# Swapping side chains in a minibinder for a flavin reductase-like protein

The target is a flavin reductase-like domain-containing protein from Streptomyces sp. CB02923.

Target sequence: MAWRAPEVESPVFRKAVSTFCTGVTVVTAMSRETQPAEPDGEKPADGAPVGFTCQSFASLSLDPPLVSLAVSQNSRTWPHIAASGGFCVNVLDAGQHDLCRGFATGTAADRFAGVRWSPAPATGSPRIAGCLAWVDAELEAVHPGGDHLIVVGRVRAAHTSAEETAPLLFYRSTLYSNWFRTD

Starting binder: GKLTPKEIVEKLEKASPEEAIELLKEVKKQGQLEDNPKLINEIIAILFKISKENGEPFSEFIKVLFSN

Folding the sequences together gives this model.
């Protein structure tokens, strides 16, 4: 009889990994999905801003300067970000929990409603106002990772806000606006 | 006949840039990318690799992939 090693059950796995506290980001780009109905009758539309909430952001390398993200293979947003060749990672402030939820659950048309942003210096990707930091990156590599893609970005510019405010945190599948400094 | 998503990915992984463009055109013509973000995302990863390995602009593949 064939023996197979047991695999961890999904709820057990999710519970365990959710105890690893992270920050929260919104990854943005300018979409390439301008869709003129026909070239003969329609002006090309400018690319619209797109983005999604991401808690899998990590520093990967200092030299060269690289970051990583894990993106669902089923993402309807990722194709447009990849097509642009670049993205901006916006590290969210504690006061930005509504922004976080909007990018996690909103439609593409609604996500940027009322959102203040400016273009990042290398990629033009949206830098969202009020964030703790932003990281402006060009697409460097995309690798398979099960039901996700491992995305590597080559960092071209980065900035940290001069105001030292609290981060938005994600822990046990819940957003937190509090942090406590240890002495 | 019509290739399965798995066959599309396998063929694309072995393709030259020119073969990739022709395969993309055929897959699109057959409507296989409509409402299929998983397949699109798999194709994008492979196209990016082809672009890097062959020095071809990634934007050329993207134009084909997102064209009408």
């Amino acid at each position: 009889m064939a023996w197979r090693a047991p695999e961890v059950e999904s709820p057990v796995f999710r519970k365990a990994v959710s105890t690893f506290c992270t920050g929260v980001t919104v990854v943005t780009a300018m979409s390439r999905e301008t869709q003129p109905a026909e070239p003969d009758g329609e002006k090309p539309a400018d690319g619209a801003p797109v983005g999604f909430t991401c808690q899998s952001f990590a520093s990967l390398s200092l030299d060269p300067p690289l970051v990583s993200l894990a993106v669902s293979q089923n993402s309807r947003t990722w194709p447009h970000i990849a097509a642009s060749g670049g993205f901006c990672v916006n590290v969210l402030d504690a006061g930005q929990h509504d922004l976080c939820r909007g990018f996690a659950t909103g439609t593409a048309a609604d996500r940027f409603a009322g959102v203040r942003w400016s273009p990042a210096p290398a990629t033009g990707s949206p830098r969202i106002a009020g964030c703790l930091a932003w990281v402006d990156a060009e697409l460097e590599a995309v690798h398979p990772g099960g039901d996700h893609l491992i995305v590597v970005g080559r960092v071209r510019a980065a900035h940290t806000s001069a105001e030292e405010t609290a981060p938005l945190l994600f822990y046990r599948s819940t957003l937190y606006s509090n942090w406590f400094r240890t002495d | 006949g019509k290739l399965t998503p798995k066959e599309i990915v396998e063929k694309l992984e072995k393709a030259s840039p020119e073969e990739a463009i022709e395969l993309l055109k055929e897959v699109k013509k057959q409507g296989q990318l409509e409402d299929n973000p998983k397949l699109i995302n798999e194709i994008i990863a492979i196209l990016f690799k082809i672009s890097k390995e062959n020095g071809e602009p990634f934007s050329e593949f993207i134009k084909v992939l997102f064209s009408n």

All structures and binding effects described here come from computation, not from measurement.

## Step 1: I62M

I62, in the binder's fourth helix, rests against A83 in a helix of the target. Swapping it for methionine is predicted to make binding stronger.

M62 touches the same alanine, so the contacts alone do not explain the gain. A flexible, unbranched side chain may simply fit this surface better than isoleucine does. This design becomes the parent sequence, the best so far and the basis for the next swap.

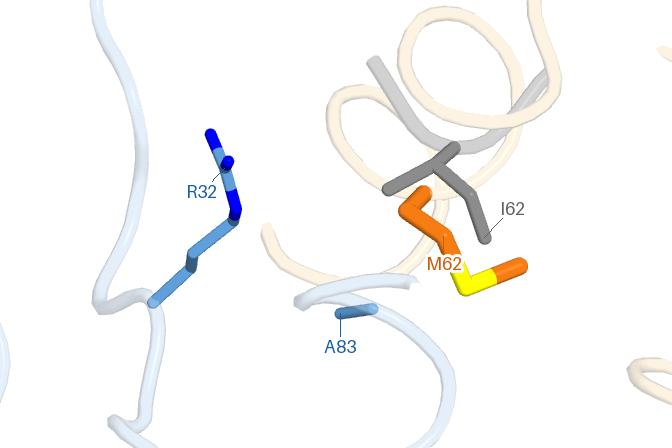
The I62M swap near target R32 and A83, with the old side chain in gray, the new one in orange and the target's residues in blue. In every panel, a dashed line is a polar contact in that particular model; the discussion ignores those that don't recur across predictions.

## Step 2: A45P

A45, in the binder's third helix, touches V142 on a target strand. A45P is expected to leave affinity for the target about where it was.

Proline reaches target L149 as well as V142, and binder M62 picks up target P79. However, binder D35 loses its salt bridge to target R76, and binder P37 leaves target N74 and R76. The gains and losses may cancel. The parent sequence keeps A45.

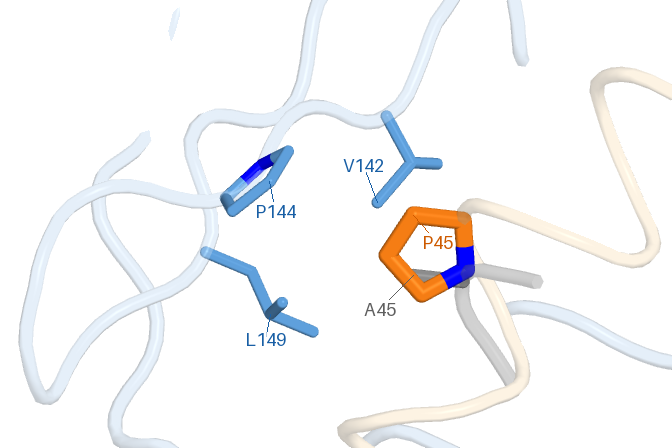
The A45P swap beside target V142, P144 and L149.

## Step 3: F66M

F66, in the binder's fourth helix, lies against target P79 and A83. If F66M is made, the binder is predicted to bind the target better.

M66 keeps P79 and exchanges A83 for target H80, while binder M62 extends to target A82. Methionine is still hydrophobic, but can probably follow the helix surface more closely than a rigid ring. F66M is carried forward.

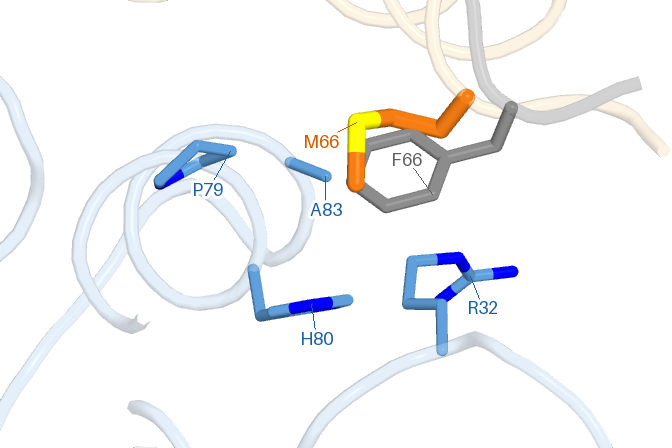
The F66M swap with target R32, P79, H80 and A83.

## Step 4: A45P

Binder A45, still touching target V142, is again swapped for proline, now with M66 present. In the prediction, the sequence containing A45P binds more loosely than the parent sequence.

Proline again adds target L149, while the binder again loses the D35 salt bridge to target R76 and the contacts of P37 with target N74 and R76. Proline lacks a backbone NH and can bend a helix, which might draw these residues off the target loop. A45 stays.

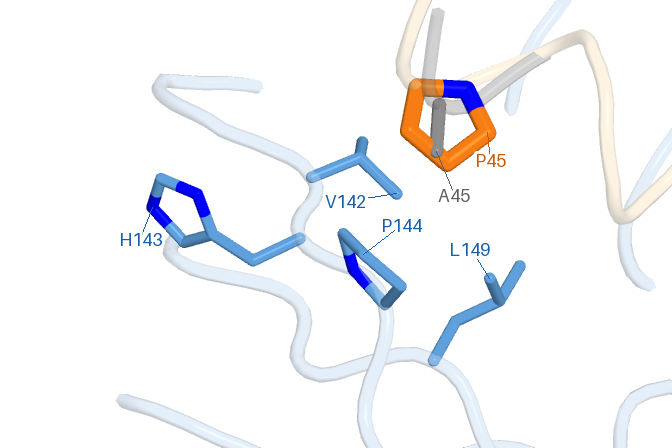
The A45P swap facing target V142, H143, P144 and L149.

## Step 5: P5E, E42Q and S67A

Binder P5, in the first helix, and S67, in the tail, have no lasting contact with the target, while E42, in the third helix, only grazes target Q73. Together, P5E, E42Q and S67A are computed to be favorable for binding.

The new residues engage the target no more than the old ones, so the contacts offer no explanation, and no single swap can take the credit. All three enter the parent sequence.

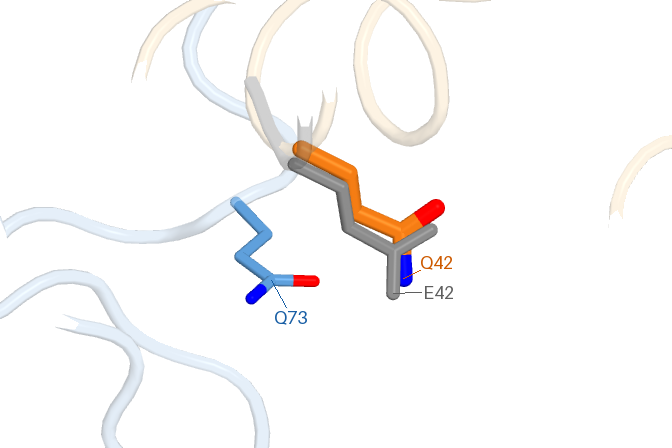
The E42Q swap next to target Q73.

## Step 6: M66K

Binder M66 sits against target P79 and H80, and lysine replaces it with a similarly long chain ending in a positive charge. The predicted result for M66K is a setback.

K66 forms a salt bridge with target E33 and a hydrogen bond to H80, but gives up P79, and binder I44 loses target A82. Polar bonds must compete with water, and here they apparently fail to repay the lost nonpolar contact. M66 is retained.

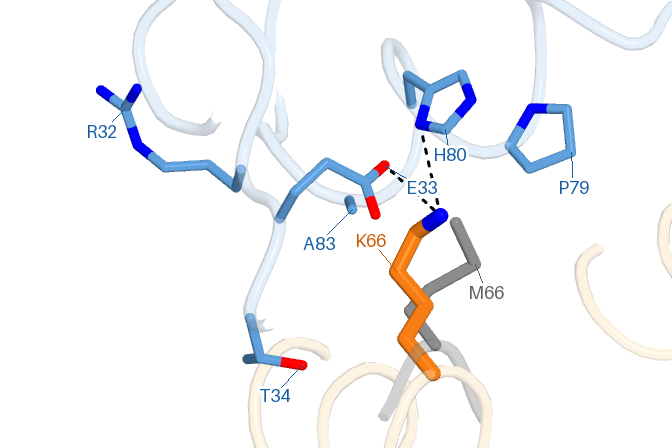
The M66K swap among target R32, E33, T34, P79, H80 and A83.

## Step 7: M62I

Binder M62 now touches target A82 and A83. Returning it to the original isoleucine makes modelled binding much weaker.

I62 reaches only A83. This agrees with step 1 and suggests that a shorter side chain, branched close to the backbone, adapts less well to this patch. The parent sequence keeps methionine.

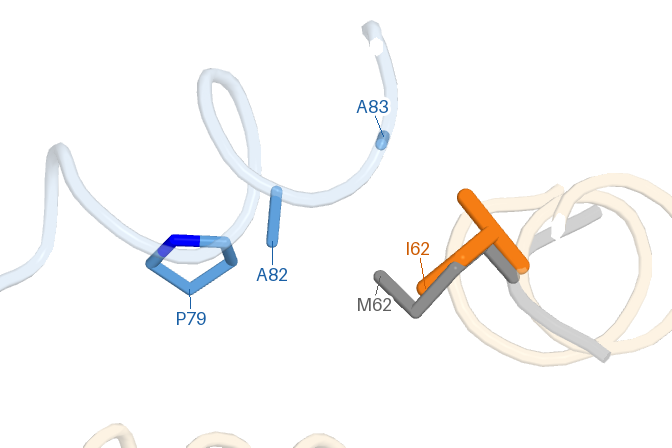
The M62I swap against target P79, A82 and A83.

## Step 8: Q42N

Binder Q42 makes only glancing contact with target Q73. Q42N, which shortens the side chain by one carbon, is expected to leave affinity essentially intact.

N42 hydrogen-bonds to Q73, and binder K38 also settles against that residue. A surface hydrogen bond may do little more than replace one with water, so extra contacts need not bring a benefit. Q42 stays.

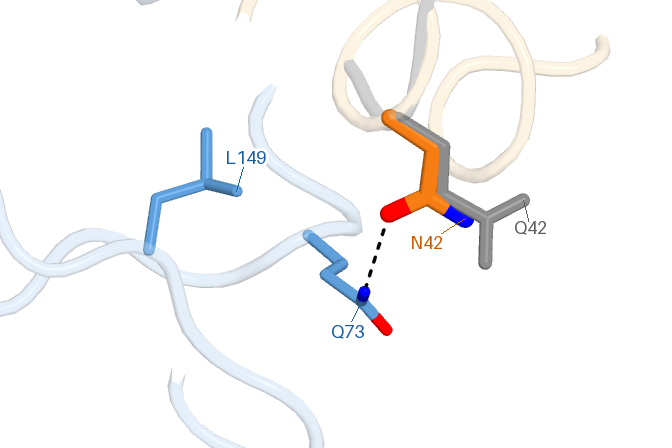
The Q42N swap with target Q73 and L149.

## Step 9: N41Q, F48L and F58V

In the binder's third helix, N41 hydrogen-bonds to the backbone of target Q73 and S75 and touches Q73 and P79, while F48 covers the target strand from L139 to V142. Binder F58, in the fourth helix, meets target A82 and L139. If N41Q, F48L and F58V are made, the binder is predicted to bind far worse.

The variant cannot be placed reliably on the target, so its contacts are unknown. A longer amide could miss the backbone, and smaller hydrophobic residues could leave gaps, but these effects cannot be separated. None of the swaps is kept.

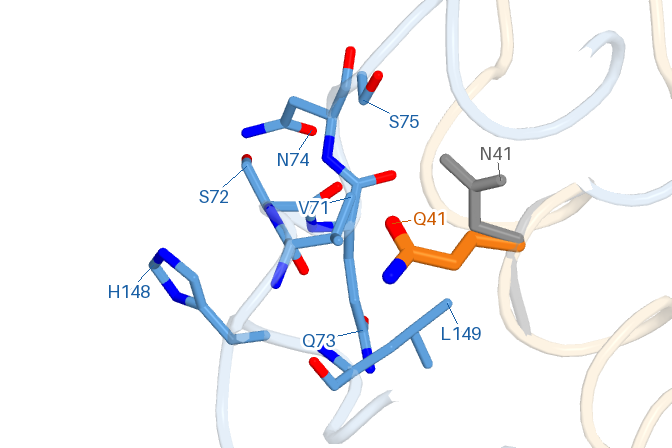
The N41Q swap, with the variant laid onto the earlier design's pose, near target Q73, N74, S75 and L149.

## Step 10: F48E

Binder F48, whose ring spans target L139, E140, A141 and V142, is swapped alone for glutamate. The sequence containing F48E is predicted to bind much more loosely.

No dependable bound arrangement emerges. The likely cause is that a broad nonpolar face is replaced by a negative charge, costly to bury among hydrophobic residues and close to the target's own E140. F48 remains.

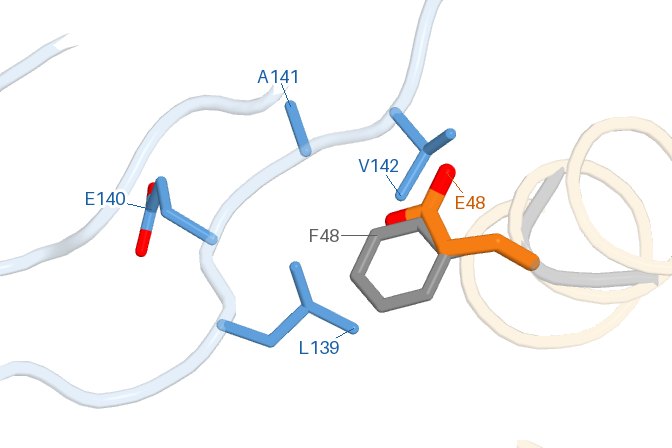
The F48E swap, with the variant overlaid on the earlier design's pose, beside target L139, E140, A141 and V142.

## Step 11: I40E

I40, in the binder's third helix, leans on target P79. I40E is computed to be unfavorable for binding.

E40 still touches P79, but binder I44 loses target A82. The nonpolar proline ring offers a carboxylate no partner, so the same contact is probably worth less. The parent sequence is unchanged.

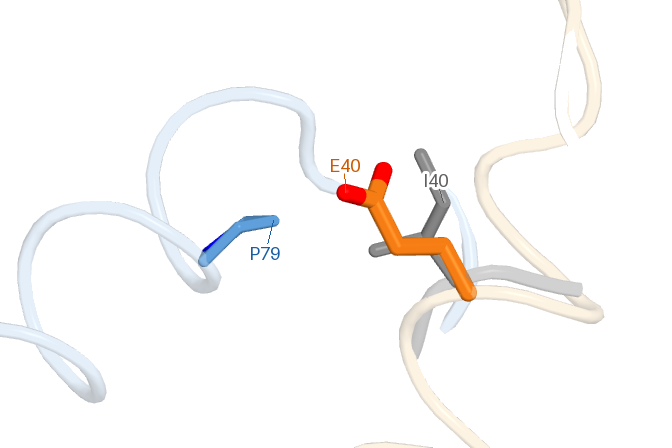
The I40E swap beside target P79.

## Step 12: M66Y

Binder M66, in contact with target P79 and H80, is swapped for tyrosine. In terms of predicted binding, M66Y is a large setback.

Y66 keeps P79 but leaves H80, touching Q35 in a target loop and making a backbone hydrogen bond with neighboring T34. Since phenylalanine also fares worse than methionine here, a rigid ring seems a poor match for the site. The swap is dropped.

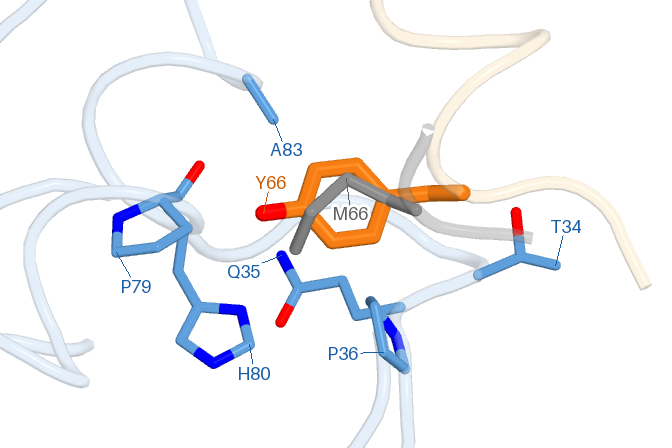
The M66Y swap with target T34, Q35, P36, P79, H80 and A83.

## Step 13: K38L, I44N and M66S

In the binder's third helix, K38 brushes target Q73 and N74, and I44 lies on target P79 and A82. Binder M66 covers target P79 and H80. Combining K38L, I44N and M66S makes predicted binding far weaker.

The variant's position on the target is uncertain. Putting small polar residues at 44 and 66 plausibly strips hydrophobic cover from target P79, although K38L may also contribute. All three swaps are discarded.

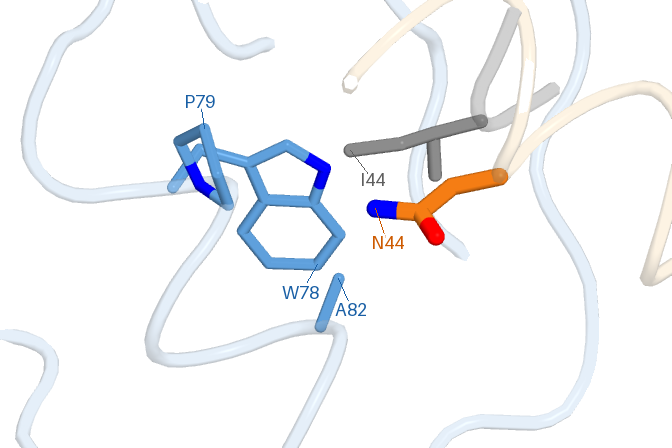
The I44N swap near target W78, P79 and A82.

## Step 14: V9K, A45P and E56V

Binder V9, in the first helix, and E56, in a loop, make no persistent target contact, while A45 touches target V142. Together, V9K, A45P and E56V are expected to raise affinity for the target.

P45 meets target V142, H143, P144 and L149, and binder Q42 gains a hydrogen bond to target Q73. This time the salt bridge from binder D35 to target R76 survives. Proline alone gives no benefit in steps 2 and 4, so the accompanying swaps, or those of step 5, may help accommodate it. The gain belongs to the combination, which is carried forward.

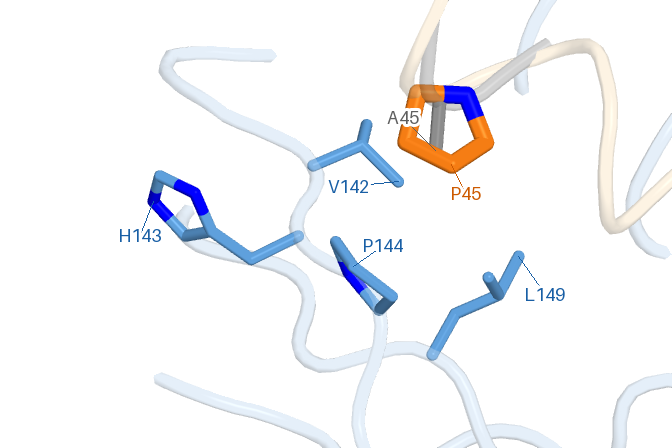
The A45P swap alongside target V142, H143, P144 and L149.

## Step 15: P37A, N41A and I44V

These swaps all shrink side chains in the binder's third helix. P37 touches target R76, and I44 touches target P79, A82 and V142. N41 bonds to the target backbone at Q73 and S75 and contacts Q73, P79 and L149. With P37A, N41A and I44V, the binder is expected to bind far worse.

No trustworthy complex is predicted. Alanine cannot make asparagine's side-chain hydrogen bonds, which makes N41A a reasonable suspect, but it is not tested alone. The parent sequence stands.

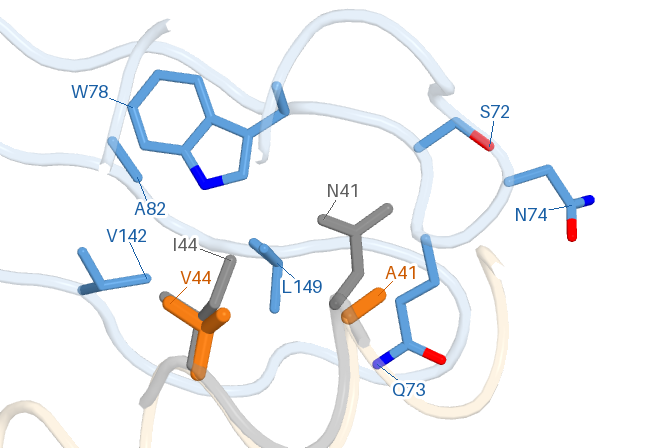
The N41A and I44V swaps, with the variant laid onto the earlier design's pose, near target Q73, W78, A82, V142 and L149.

## Step 16: M62Y

Binder M62, resting on target A83, is swapped for tyrosine. The sequence containing M62Y is modelled as binding much more loosely.

Y62 touches target T34, P79, H80 and A83 and hydrogen-bonds to H80. Meanwhile, binder M66 loses H80, and binder F58 trades target L139 for A83. The bulky ring seems to win its contacts by unsettling its neighbors. M62 is kept.

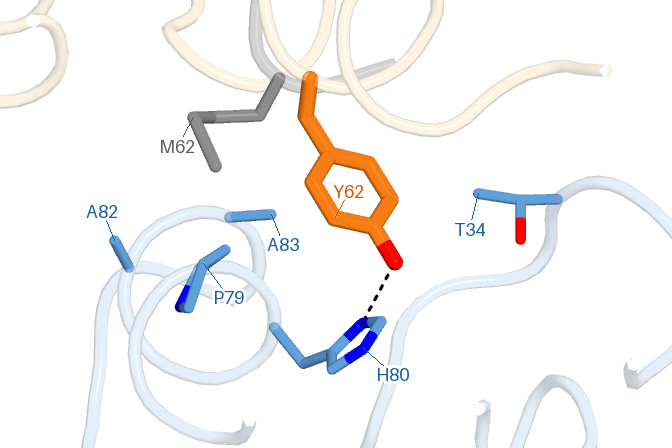
The M62Y swap among target T34, P79, H80, A82 and A83.

## The final design

The best design is that of step 14, carrying P5E, V9K, E42Q, A45P, E56V, I62M, F66M and S67A. It is predicted to bind far better than the starting binder, and its interface is modelled with confidence.

Final binder: GKLTEKEIKEKLEKASPEEAIELLKEVKKQGQLEDNPKLINQIIPILFKISKENGVPFSEFMKVLMAN

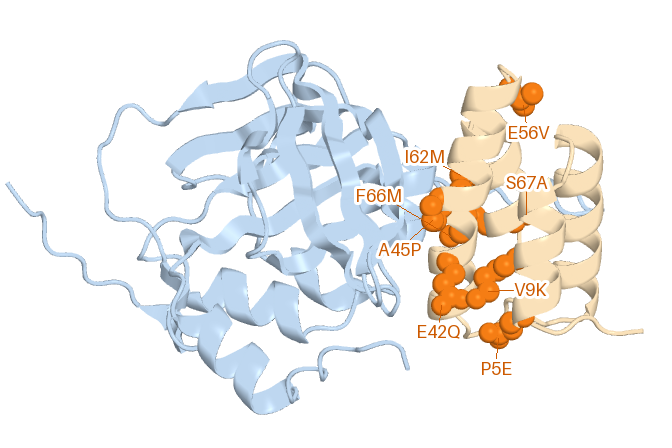
The whole final complex, with the target in pale blue, the binder in pale orange and the side chains that differ from the start as orange spheres.

## What this target wants from a binder

The predictions favor hydrophobic cover over the target helix from P79 to A83 and the strand beginning at L139, supplied by binder I40, I44, F48, F58, M62 and M66. Flexible methionine is the best residue tried at both 62 and 66. Single swaps also support I40 and F48, whereas I44 and F58 are tested only in combinations.

At the target's Q73 to R76 loop, the favored design keeps binder N41 for backbone hydrogen bonds and D35 for a salt bridge, though neither is tested alone. Binder position 42 accepts either amide, and proline at 45 appears in an improved design only where that salt bridge survives.

The predictions argue against glutamate at binder positions 40 and 48, isoleucine or tyrosine at 62, and lysine or an aromatic ring at 66. They favor preserving the nonpolar fit over adding polar bonds at its expense.